Student: The binder covers a patch of helices and loops on a MarR family DNA-binding transcriptional regulator from Geodermatophilaceae.

The target sequence is: MVEERPIAWWVKRLDALLEEAVDAVVTGEGLTRRHWQLLHALAAGPADEAAVRAALPDAPGDADAVLTDLVARGWVGRPVADRAGLTPDGAAAHDRVARAVDRVRRHVADGLSRPEYERTILVLRRMVSNVERALGRE

The starting minibinder, with 93 residues, is: SDEEEALAGMSPEERRKYLRPEVRFDLFFMRAILNYLSKIVKSEEDKKKVKEIQEKVAEMSKRFENGEDLEKLAEDSEAAYKELIKLVRKVKS

What is that surface like?

Tutor: It mixes charged groups, such as the target's E49, D64, D69 and R78, with nonpolar ones, such as L67, V71 and A72. The binder meets it with its second and fourth helices. All structures and binding effects here are computed, not measured.

Student: The first candidate is N35H, in the binder's second helix, where asparagine hydrogen-bonds to the target's D64. How does it fare?

Tutor: It ranks lower than the start, and its placement on the target is uncertain. The larger ring may fit poorly beside D64.

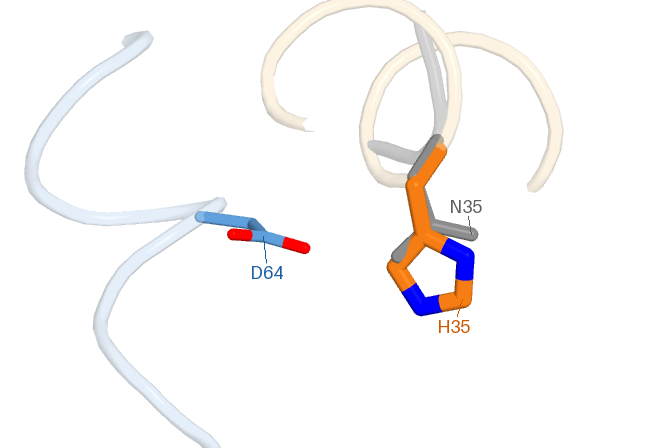
N35H beside target D64, with the old side chain gray, the new one orange and target residues blue. Each close-up shows one of several predicted models, with close polar atoms joined by dashes; the text counts only contacts that most of the models share.

Student: What about F28H? That phenylalanine rests against the target's E49 and R53.

Tutor: The mutation is predicted to be very harmful, leaving no reliable binding arrangement. Histidine is smaller and more polar, so it may cover the carbon portions of those side chains less well.

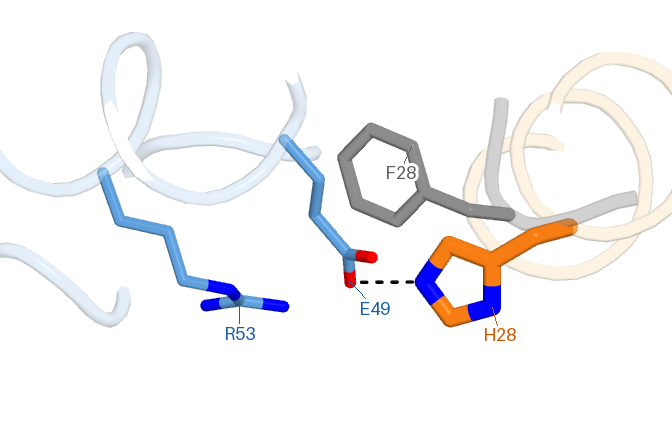
F28H with target E49 and R53.

Student: In the same helix, L37 only grazes the target's T68. What does L37Y do?

Tutor: It ranks far lower, with no dependable model of the complex. So faint a contact explains little, though tyrosine could crowd the interface or disturb the binder's own core.

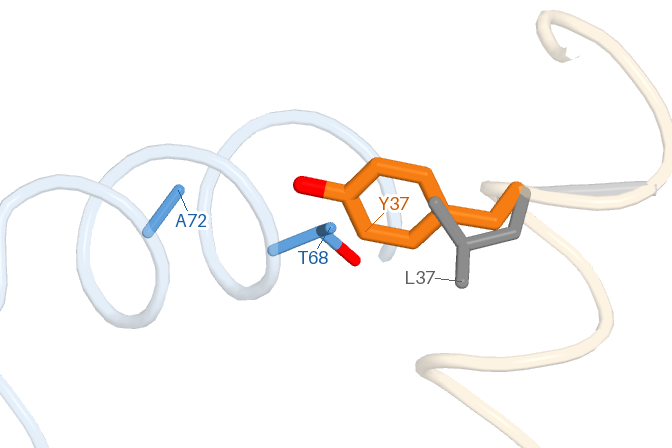
L37Y overlaid on the starting pose, near target T68 and A72.

Student: And F28W, replacing the phenylalanine that lies on target E49 and R53?

Tutor: This ranks higher and becomes the working design. Tryptophan lies against the target's E49 and V52 and hydrogen-bonds to E49, while binder F25 gains contact with target R78. Histidine can donate a hydrogen bond too, so the benefit probably depends on pairing a donor with a broad nonpolar face.

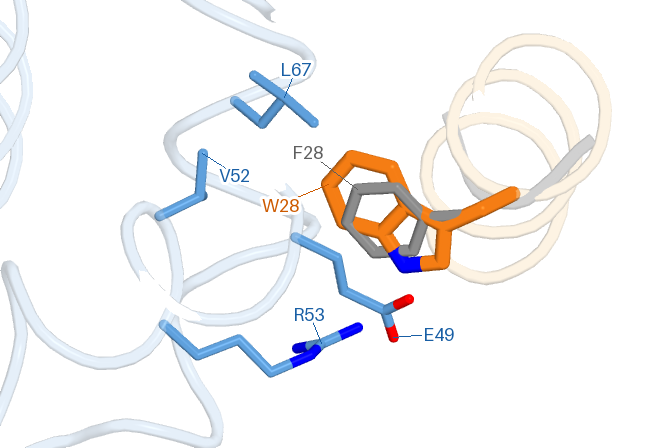
F28W among target E49, V52, R53 and L67.

Student: In that design, binder I33 just brushes the target's T68 and V71. How does I33H compare?

Tutor: It is predicted to be helpful, and the working design now carries F28W+I33H. Histidine nestles against target L67, T68 and V71, with a hydrogen bond to T68. Binder A32 also gains contact with target D64, and binder V88 with T68. A compact polar ring seems to suit a spot where a hydroxyl borders nonpolar groups.

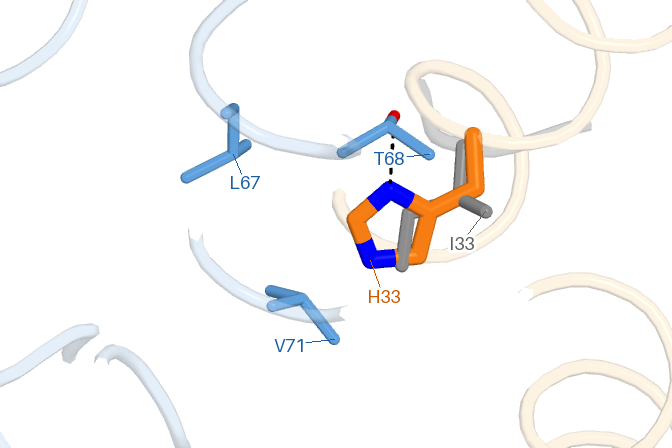
I33H with target L67, T68 and V71.

Student: Its neighbor A32 now touches the target's D64. What happens with A32V?

Tutor: The ranking is about the same, so alanine stays. Valine keeps D64 and reaches target L67 as well. There appears to be room for it, but the added contact brings no clear gain.

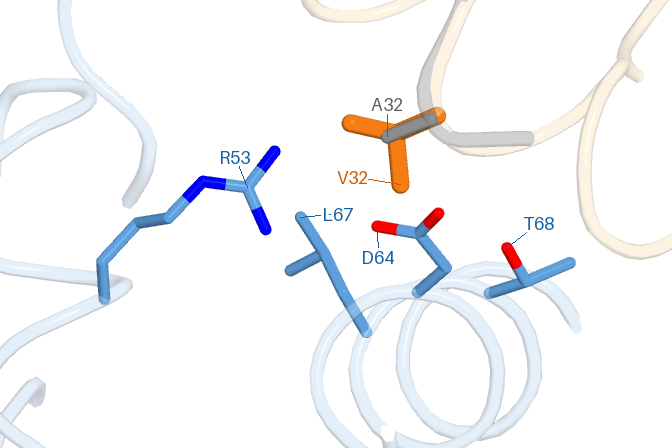
A32V near target R53, D64, L67 and T68.

Student: Binder Y36 lies across the target's D64, A65 and T68. What about Y36R?

Tutor: That candidate ranks much lower and cannot be placed on the target with confidence. Nearby aspartates might seem to invite arginine, but a long, flexible, charged side chain may be a poor cover for this stretch of helix.

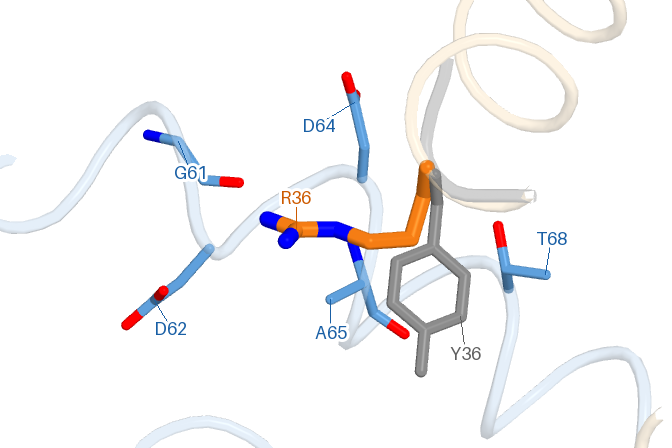
Y36R overlaid on the working design's pose, with target G61, D62, D64, A65 and T68.

Student: How does H33F do? The histidine contacts target L67, T68 and V71 and hydrogen-bonds to T68.

Tutor: It is predicted to be strongly harmful, and no trustworthy arrangement emerges. Phenylalanine cannot make the hydrogen bond, but neither could the original isoleucine, so the larger ring's size or shape is the likelier problem.

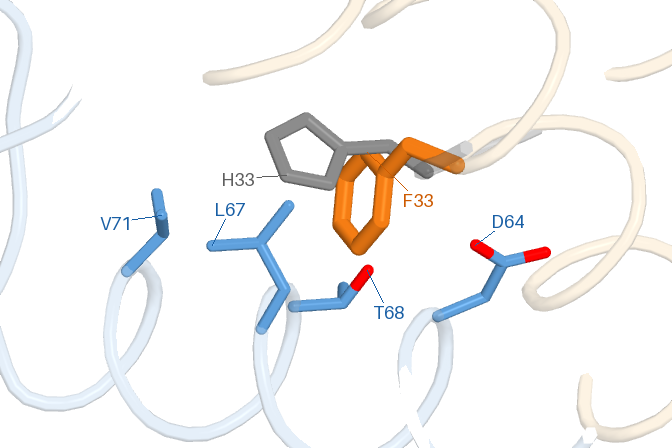
H33F overlaid on the working design's pose, with target D64, L67, T68 and V71.

Student: And Y36V, at the tyrosine covering target D64, A65 and T68?

Tutor: It ranks higher, making the working design F28W+I33H+Y36V. Valine touches the same target residues, so the contacts alone don't explain the gain. Perhaps a short nonpolar side chain lets the helices settle together more comfortably than tyrosine or arginine does.

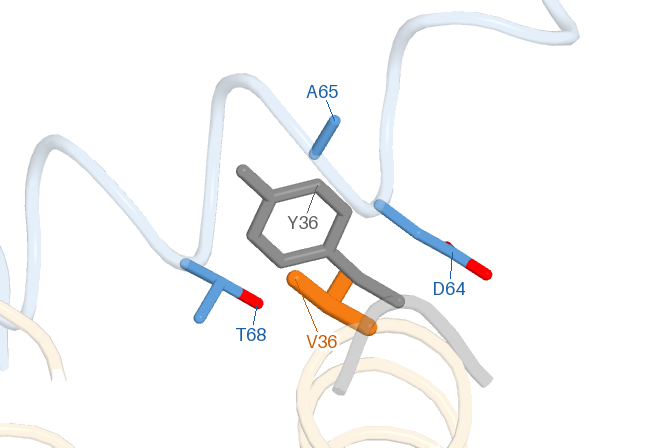
Y36V against target D64, A65 and T68.

Student: With valine in place, what does H33I do? Histidine still meets target L67, T68 and V71, with its hydrogen bond to T68.

Tutor: The reversal is predicted to be harmless, with no clear gain either, so histidine stays. Isoleucine keeps only V71, and binder W28 loses a contact it had acquired with target L67. Histidine's earlier advantage may have depended on having tyrosine at binder position 36. Its hydrogen bond looks dispensable here.

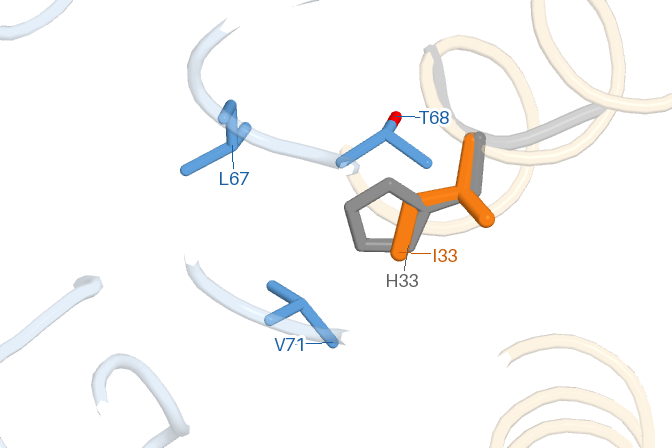
H33I with target L67, T68 and V71.

Student: Binder F25 sits against a target loop, at R78, D82, R83 and A84. What about F25D?

Tutor: It ranks lower. Aspartate touches target D48 and P79 instead, and binder F29 also meets P79. Meanwhile, binder E22 loses target A81, and binder E78 loses its salt bridge to target R78. Removing the ring probably takes support from the loop, and the new negative charge sits beside acidic D48.

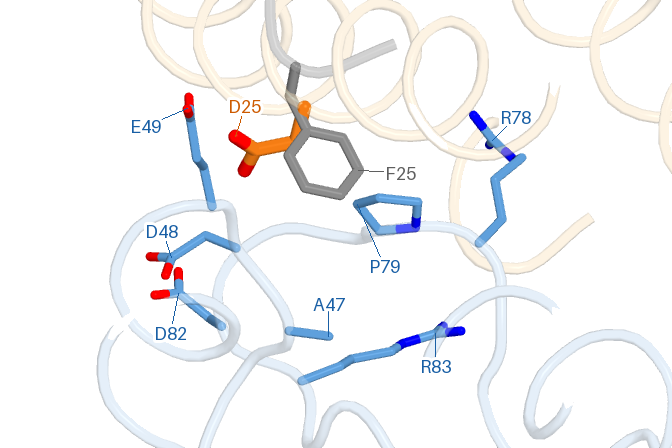
F25D amid target A47, D48, E49, R78, P79, D82 and R83.

Student: Next door, binder D26 forms a salt bridge with the target's R78. How does D26F fare?

Tutor: Its rank is essentially unchanged, and it is not kept. Phenylalanine leans on target R78 and P79, while binder F29 loses contact with R78. The new packing may roughly offset what is given up.

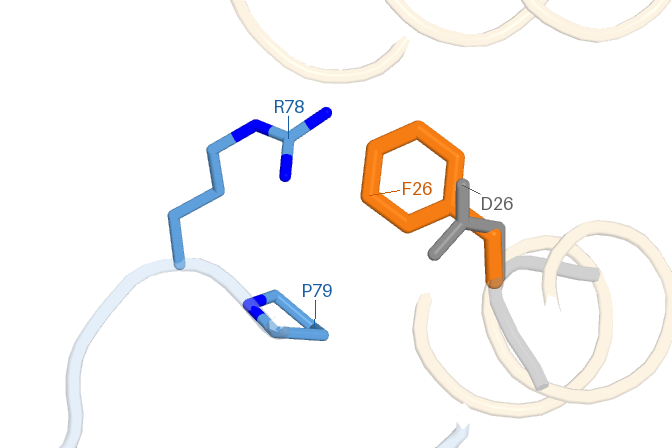
D26F beside target R78 and P79.

Student: And D26I, replacing the same salt bridge to target R78?

Tutor: That is predicted to be helpful, and it joins the working design. Isoleucine rests on R78, and binder F29 gains target A84. Arginine has a carbon stem that nonpolar groups can pack against, and binder E78 still supplies a countercharge. Isoleucine may fit there without displacing F29 as phenylalanine does.

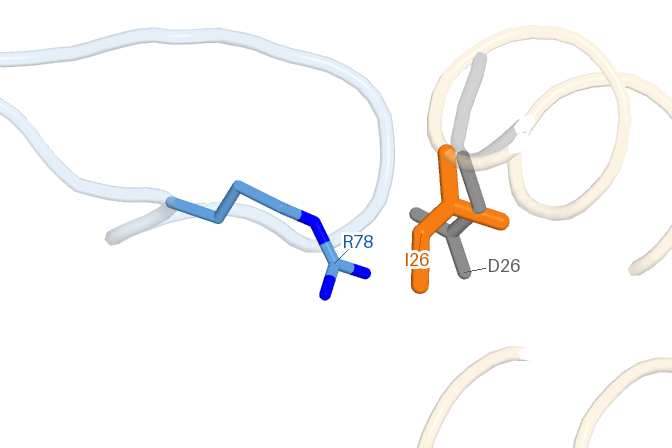
D26I against target R78.

Student: What does A32V do in this newer setting, where the alanine still touches target D64?

Tutor: Again it ranks about level, and alanine remains. Valine contacts only D64 this time. Binder W28 loses target L67, and binder N35 loses its hydrogen bond to D64, apparently at little cost.

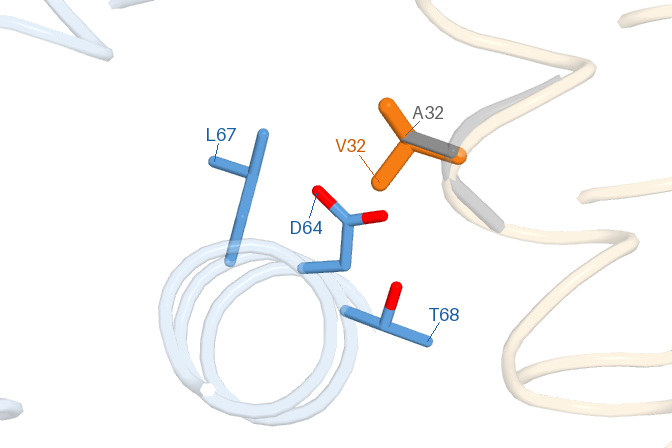
A32V near target D64, L67 and T68.

Student: In the fourth helix, binder K92 touches the target's D69 and A72 and forms a salt bridge with D69. What about K92Y?

Tutor: The prediction is that it is harmless but no improvement, so lysine stays. Tyrosine lies on target T68, D69 and A72. Binder F25 and I26 shift from target R78 to P79, and binder F29 from R78 to V71. The ring's packing may compensate for the salt bridge, though those shifts blur the explanation.

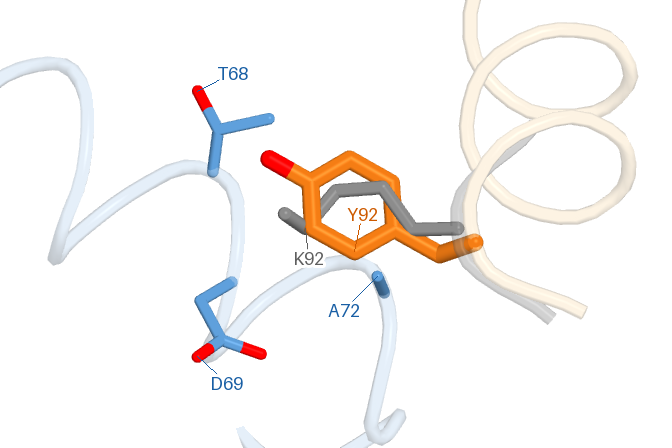
K92Y with target T68, D69 and A72.

Student: In that helix, binder Y81 rests against the target's R78. How does Y81K compare?

Tutor: It ranks far lower, with no convincing placement on the target. An aromatic face is a good partner for arginine. Lysine removes that face and brings a like charge close, and either change could be responsible.

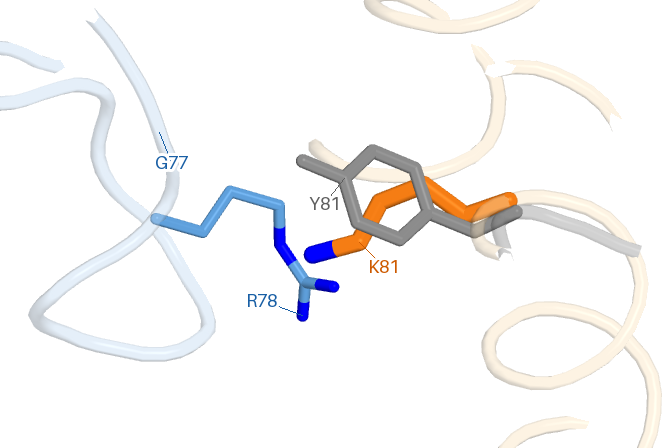
Y81K overlaid on the working design's pose, near target G77 and R78.

Student: The binder's K82 has no consistent contact with the target. What does K82A do?

Tutor: It makes little difference to the ranking and is not carried forward. Alanine has no regular target contact either, which fits a position outside the interface. The hydrogen bond from binder N35 to target D64 disappears, for no evident reason.

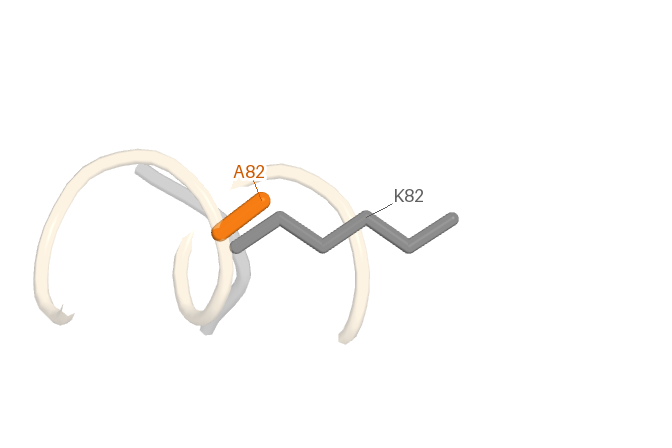
K82A, with no target residue close enough to be drawn.

Student: Which design comes out best overall?

Tutor: The one carrying D26I+F28W+I33H+Y36V. It ranks far higher than the start, and its interface is predicted with confidence.

Its sequence is: SDEEEALAGMSPEERRKYLRPEVRFILWFMRAHLNVLSKIVKSEEDKKKVKEIQEKVAEMSKRFENGEDLEKLAEDSEAAYKELIKLVRKVKS

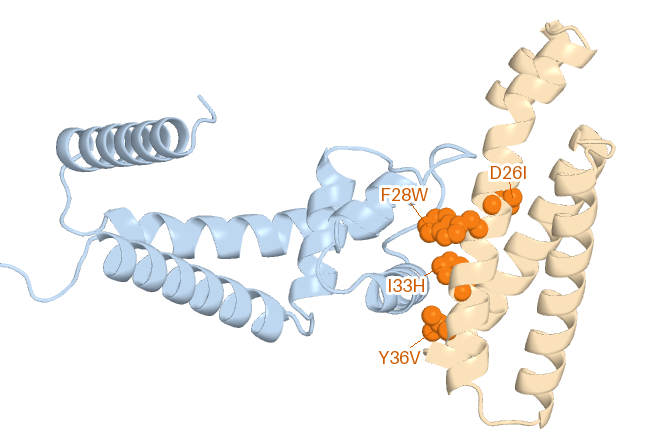
The final complex, with the target pale blue, the binder pale orange and side chains that differ from the start as orange spheres.

Student: So what does this target want from a binder?

Tutor: The predictions favor nonpolar packing around the target's R78 and its loop. Binder F25, I26, F29 and Y81 provide it, with binder E78 supplying a salt bridge, though F29 and E78 are never varied. At binder position 28, they favor tryptophan, whose broad ring reaches target V52 and L67 while hydrogen-bonding to E49.

Along the target helix bearing D64 and T68, they favor modest side chains on the binder: alanine or valine at 32, histidine at 33, asparagine at 35 and valine at 36. Once that last valine is present, isoleucine serves about as well at 33. Binder V88 and K92 cover the area around target A72, with tyrosine an acceptable alternative at 92.

The predictions argue against charged replacements for the binder's aromatics at 25, 36 and 81, histidine at 28 or 35, phenylalanine at 33 and tyrosine at 37. Several hydrogen bonds and salt bridges can be lost without a predicted penalty, so the models seem to favor a well-fitting side chain over any single polar contact.